Fitting a minibinder to a NifU N-terminal domain protein

The surface this binder covers is an acidic stretch of a NIF system FeS cluster assembly NifU N-terminal domain-containing protein. It includes the target's N-terminal helix, where a few hydrophobic side chains lie among carboxylates, and a neighbouring acidic patch from later in the chain. The 72-residue binder meets it with its first two helices. All structures and effects on binding described here come from computation, not experiment.

Target: MKLDSMYQEVILDHYKNPHGRGLRDGDAEVHHVNPTCGDEITLRVKYDGSTISDVSYEGQGCSISQASASVLNDLLVGKDLAQAQRIQETFLELMQSKGRIEPDDAMEEVLEDAVAFAGVSKYPARVKCALLSWMAWKDATAQALDGADAEKETTA

Starting binder: SPESSALRRQAKALLRLMKRSGGEYDEKLLAHAERIIEGLRTGELSADEETVRLYEEYAAELRRRMAEREAQ

Predicted complex (target, then binder):
Amino acid sequence: MKLDSMYQEVILDHYKNPHGRGLRDGDAEVHHVNPTCGDEITLRVKYDGSTISDVSYEGQGCSISQASASVLNDLLVGKDLAQAQRIQETFLELMQSKGRIEPDDAMEEVLEDAVAFAGVSKYPARVKCALLSWMAWKDATAQALDGADAEKETTA
Amino acid sequence: SPESSALRRQAKALLRLMKRSGGEYDEKLLAHAERIIEGLRTGELSADEETVRLYEEYAAELRRRMAEREAQ
């Protein structure tokens, strides 16, 4: 049985039909470039309280980086920050596994379509492609939270 | 079981792909589903009832979608 061959179709579909592409208003914007392959992303995040209300992006790069950004949008929009941080940490664990982790039910429940990237973890350069959008989201979130703190410290 | 759990996880992922695509992958998805269903029938694979049901529903929906496109 060649069960793992179907995950490449999941990745291909996210590449061809990306979710969340197209910059929209947000609380912070960052621009990241992967120096190894030249992939780049501009990403915006929007929060409603502690809940991610939107993630939007534009960029260019390989099919892996673009598909990963689409999956990120599916997973993170609607989550609160703590949930989103757990999702990112789980994805990072998978991507750092060098192909040694077979996603189980618990990991699939957290990562959904992102488990399709398990095989990418065998290739260090492609790992950086898969992580680009996630690192951009982490950075944008940190900036959004800093901006919110600055506004609160402004007194009349 | 580990095998049943892996088949269930794959069914869920492929159902998501089927639902969001406009039929681009239906032939490949059906061939995969039919291979799994045959393996379950022969005993080459084993899975719980819920997982078997998921694959049967998945294959049936794929057949329906493909038949409707063919009849256009």

1. The binder is altered by L7I+R35L+E44L, and its predicted grip is greatly loosened. Binder Arg35 lies against target Met1, while binder Leu7 and Glu44 only graze target Leu3 and Met1. The variant has no reliable docking, and these peripheral contacts hardly explain so large a loss. The starting design remains the running best.

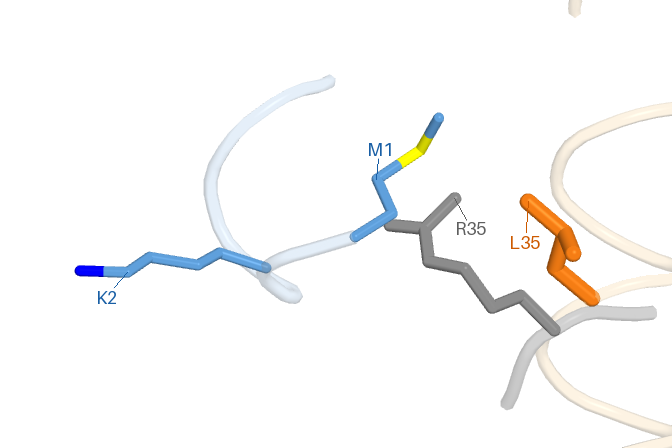
R35L near target Met1 and Lys2, with the old side chain gray, the new one orange and target residues blue. Throughout, dashed lines are the polar contacts of just the one model drawn; the text follows the consensus of the predictions, so the two can differ.

2. Consider L17N+R20E+E24D. Predicted affinity falls far below the running best. Binder Leu17 rests on target Glu9, Val10 and Asp13, binder Arg20 pairs with target Asp13 and Asp113, and binder loop residue Glu24 pairs with target Lys16. No convincing complex remains, plausibly because a hydrophobic contact turns polar while a carboxylate now faces two aspartates.

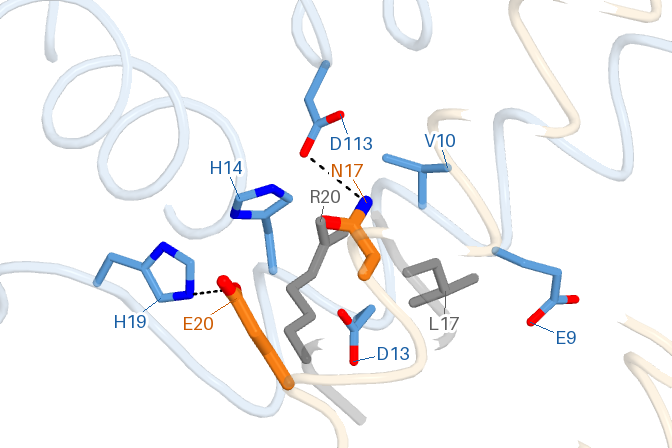
R20E and L17N with target Val10, Asp13 and Asp113.

3. With R20H+L45N, modelled binding weakens. Binder Leu45 has no steady contact with the target, which points toward position 20, though an effect on the fold is possible. Histidine, shorter than arginine and mostly neutral, would struggle to bridge target Asp13 and Asp113. The variant's placement is uncertain.

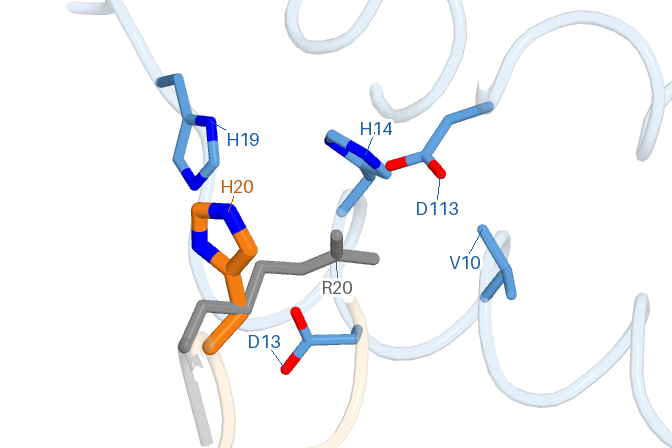
R20H, overlaid on the earlier design's pose, with target Asp13, His14 and Asp113.

4. A13V+Y25H: a better binder by prediction, and the new running best. Binder Val13 keeps alanine's contact with target Tyr7 and also reaches Val10. On helix 2, binder His25 hydrogen-bonds to target Glu9 and Asp13, which tyrosine only leaned against. Binder Arg8 also gains a salt bridge to target Asp105. Either replacement could account for the gain.

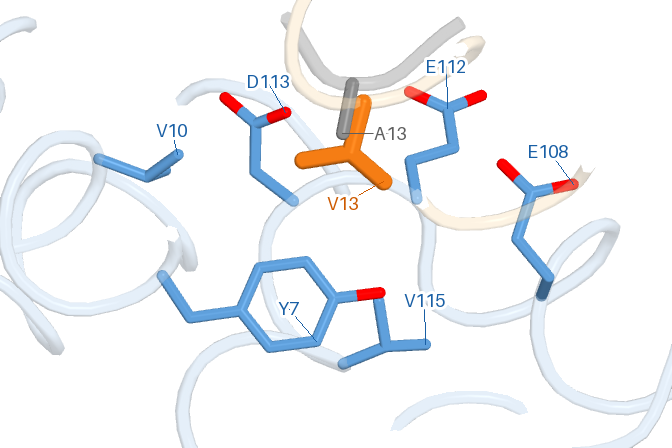
A13V beside target Tyr7 and Val10.

5. The entry L17I+K28D is a steep predicted regression from the running best, with no dependable pose. Aspartate at binder position 28 trades a salt bridge to target Glu9 for likely repulsion. Isoleucine, branched close to the backbone, may also fit less well than leucine over target Glu9, Val10 and Asp13.

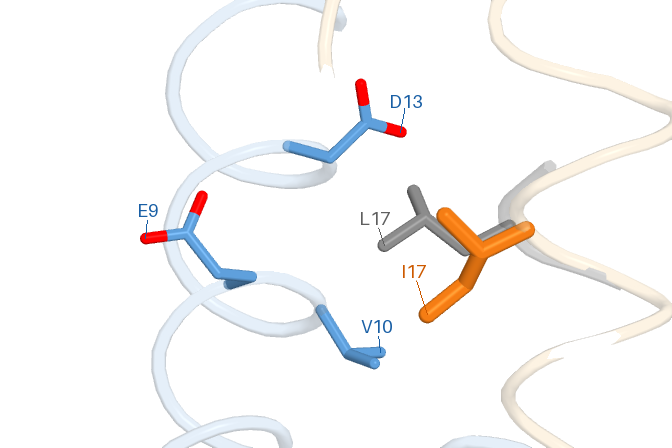
L17I, overlaid on the earlier design's pose, with target Glu9, Val10 and Asp13.

6. Computed binding after R16K+H32F is better than that of the running best, and both are carried forward. Binder Lys16 keeps arginine's salt bridges to target Glu108 and Asp113 but no longer touches Glu112. Binder Phe32 lies on target Met6, as histidine did, and may be a better hydrophobic partner for it. Binder Val13 shifts from target Val10 to Met6, and binder Arg9 and Lys12 lose target Glu108, so the contacts alone do not explain the gain.

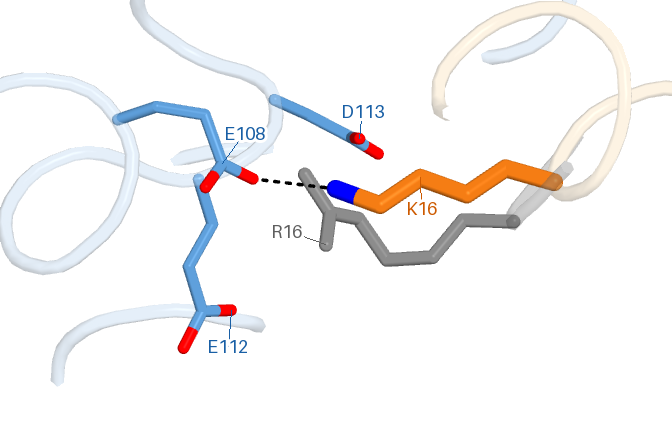
R16K facing target Glu108, Glu112 and Asp113.

7. The binder is altered by Q10R+V13A+R35Y, which tightens its predicted grip and gives a new running best. Binder Gln10 merely touches target Tyr7. Arg10 hydrogen-bonds to that tyrosine and the Leu3 backbone, lies along Leu3 and Met6, and forms salt bridges with Asp4 and Glu102. Binder Tyr35 settles on target Met1 and hydrogen-bonds to its backbone, where arginine made only glancing contact. Binder position 13, alanine again, keeps target Met6 but leaves Tyr7. Target Glu108 regains binder Arg9 and Lys12 and loses binder Lys16. The Arg10 network is an attractive explanation, but is not tested alone.

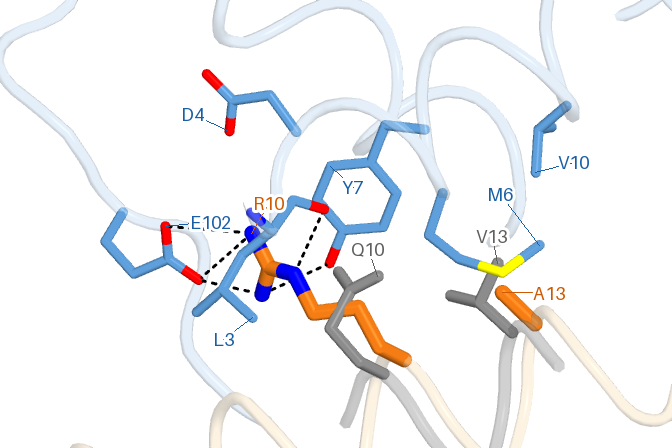
Q10R and V13A among target Leu3, Asp4, Met6, Tyr7 and Glu102.

8. Consider L14I+H25K. Predicted affinity is sharply lowered. Binder Lys25 forms a salt bridge with target Glu9 but gives up histidine's hydrogen bonds to Glu9 and Asp13. Binder Ile14 still touches target Met6, yet binder Ala13 and Leu17 lose it, and binder Glu24 loses a hydrogen bond to target Asn17. Added positive charge apparently cannot make up for a disturbed fit.

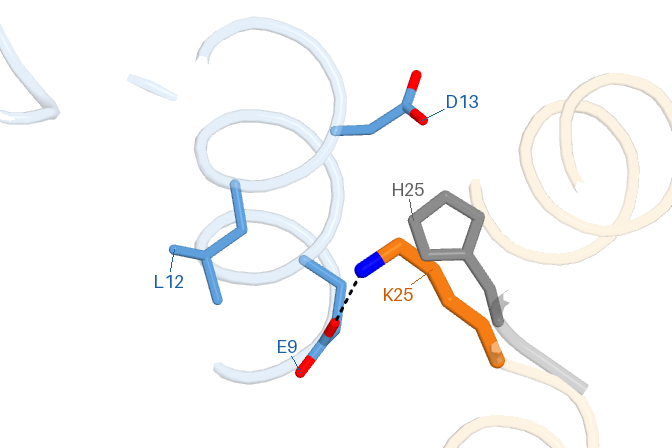
H25K next to target Glu9 and Asp13.

9. With L17F+R20F+F32I, modelled binding weakens drastically and no reliable complex emerges. Binder Phe20 cannot form arginine's salt bridges to target Asp13 and Asp113. Binder Phe17 may crowd the target helix, and binder Ile32 is probably too small to cover target Met1, Leu3 and Met6 as phenylalanine does.

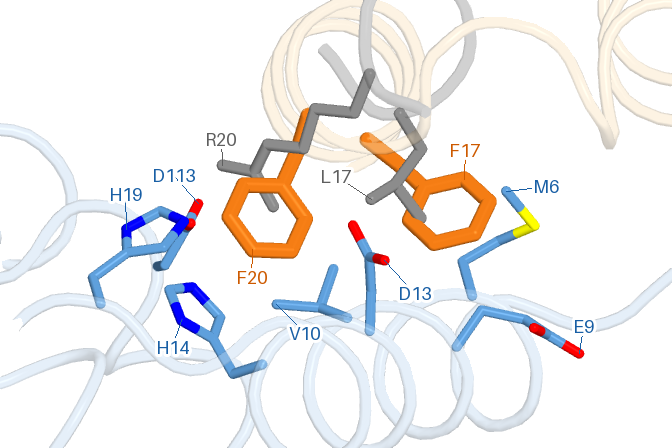
L17F and R20F with target Met6, Val10, Asp13 and Asp113.

10. L14F+E24F: a worse binder by prediction. Binder Phe24 removes a like charge near target Asp13, but sacrifices the hydrogen bond to Asn17 and only brushes Leu12. Binder Phe14 stays on target Met6 while binder Ala13 loses it, as in round 8, suggesting that leucine's shape suits this spot.

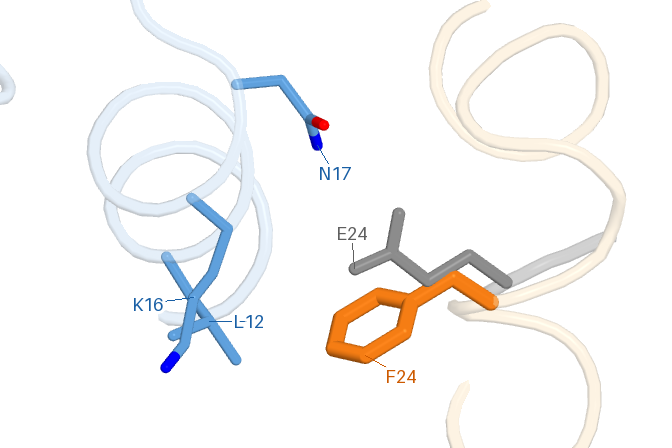
E24F near target Leu12, Lys16 and Asn17.

11. The entry R10K+L17R+I36S is a large predicted regression, without a trustworthy pose. Lysine keeps the charge at binder position 10 but lacks the broad guanidinium that serves several target partners at once. Binder Arg17 puts a charge where leucine covers target Met6 and Val10, and binder Ser36 replaces a hydrophobic residue just within reach of target Leu3.

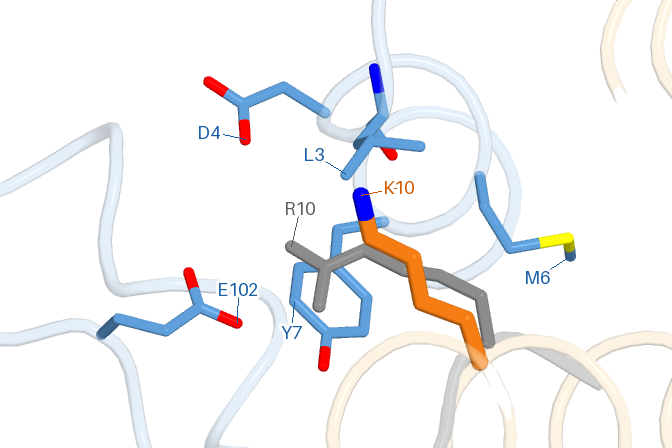
R10K, overlaid on the earlier design's pose, with target Asp4, Tyr7 and Glu102.

12. Computed binding after R10H+H25Y+L29V is far worse than that of the running best, and the docking is unresolved. Binder His10 probably cannot span target Asp4 and Glu102. Binder position 25 returns to tyrosine, which earlier made no hydrogen bonds to the target, and binder Val29 has less reach toward target Met6 than leucine.

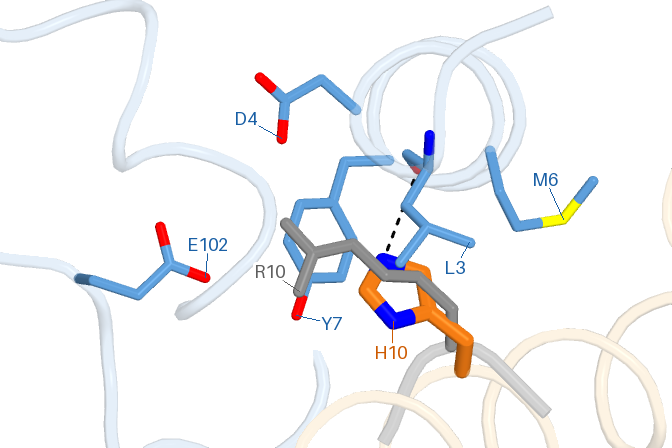
R10H with target Asp4, Tyr7 and Glu102.

13. The binder is altered by R9K+E24H, and its predicted grip is severely loosened. Binder Arg9 pairs with target Glu102 and Asp105 and hydrogen-bonds to the Pro103 backbone, an arrangement lysine may be unable to copy. Binder His24 replaces the partner of target Asn17. No clear pose remains to tell these effects apart.

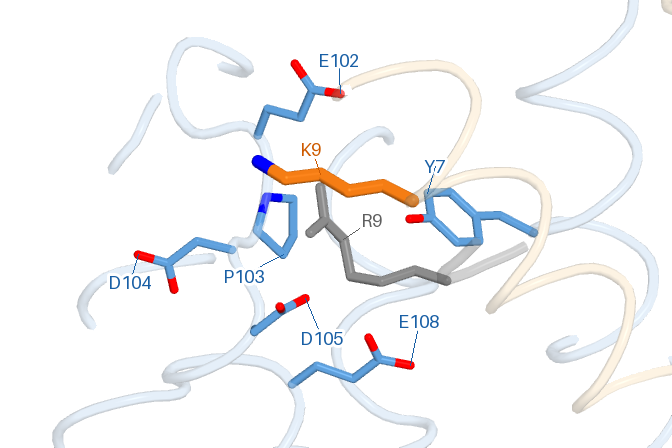
R9K facing target Glu102, Pro103, Asp105 and Glu108.

14. Consider S21Y+F32N+Y35R. Predicted affinity drops steeply, with no settled complex. Binder Phe32 and Tyr35 together cover target Met1, with Phe32 extending over Leu3 and Met6, so removing both rings probably strips this hydrophobic patch of much of its cover. Binder Tyr21 adds bulk to a loop where serine scarcely reaches target Asp13.

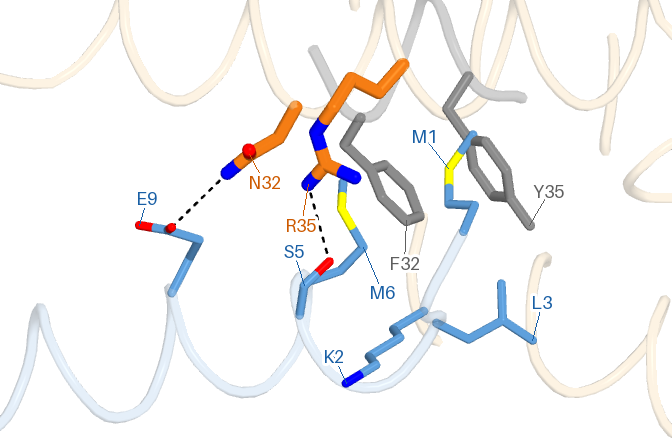
F32N and Y35R around target Met1, Leu3 and Met6.

15. With P2A+K12R+T51I, modelled binding improves, and this becomes the running best. Binder Lys12 pairs only with target Glu108, whereas Arg12 also reaches Asp105. Binder Arg10 loses some packing against target Leu3. The added salt bridge is the likeliest cause of the gain, although binder positions 2 and 51, neither in steady contact with the target, could act through the fold.

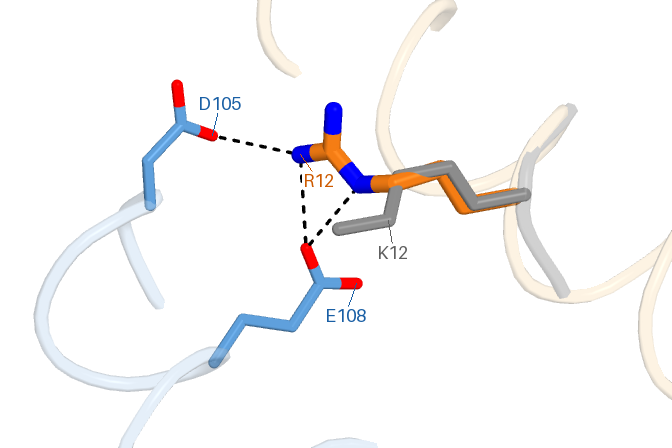
K12R with target Asp105 and Glu108.

16. A13Q+L14Y: a much worse binder by prediction. Both larger side chains still touch target Met6, but binder Leu17 loses target Val10 and binder Phe32 loses target Met1. The extra bulk may be propping the helices apart.

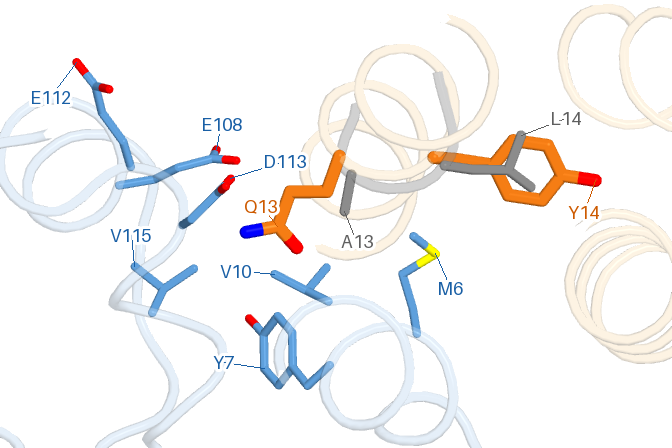
A13Q and L14Y near target Met6, Tyr7 and Val10.

17. The entry A13Q+I36L is a major predicted regression. Binder Gln13 adds contact with target Tyr7 and a hydrogen bond to Glu108, and binder Leu36 and Arg10 both pack against target Leu3. Meanwhile, binder Leu7 loses target Leu3 and binder Arg9 loses its packing on target Pro103. These exchanges do not readily explain the size of the loss, but its recurrence casts suspicion on glutamine at binder position 13.

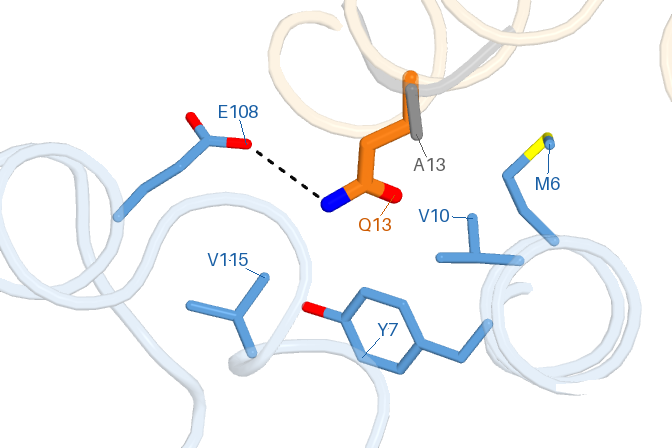
A13Q with target Met6, Tyr7 and Glu108.

The overall best is the design from round 15, which differs from the start by P2A+Q10R+K12R+R16K+Y25H+H32F+R35Y+T51I. It is predicted to bind far better than the start, and its interface is modelled with confidence.

Final binder: SAESSALRRRARALLKLMKRSGGEHDEKLLAFAEYIIEGLRTGELSADEEIVRLYEEYAAELRRRMAEREAQ

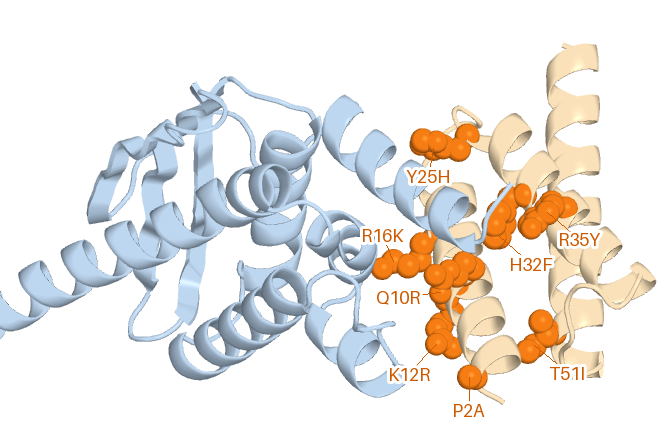
The final complex, with the target pale blue, the binder pale orange and side chains that differ from the start as orange spheres.

Every round combines replacements, so individual preferences are inferences. The predictions favor a basic face on binder helix 1: Arg9, Arg10 and Arg12 for target Asp4, Glu102, Asp105 and Glu108, and Lys16 and Arg20 for target Asp113 and Asp13. On helix 2, binder His25 supplies hydrogen bonds to target Glu9 and Asp13, and binder Lys28 a salt bridge to Glu9. Target Met6 is best surrounded by a small residue at binder position 13, leucines at 14, 17 and 29, and Phe32, with binder Tyr35 covering target Met1.

The predictions disfavor acidic residues at binder positions 20 and 28, lysine in place of Arg9 or Arg10, glutamine at 13, and any of the tested substitutes for Leu14, Leu17 or Glu24. On this surface, positive charge appears to help where the side chain also has the reach and shape to meet its partners.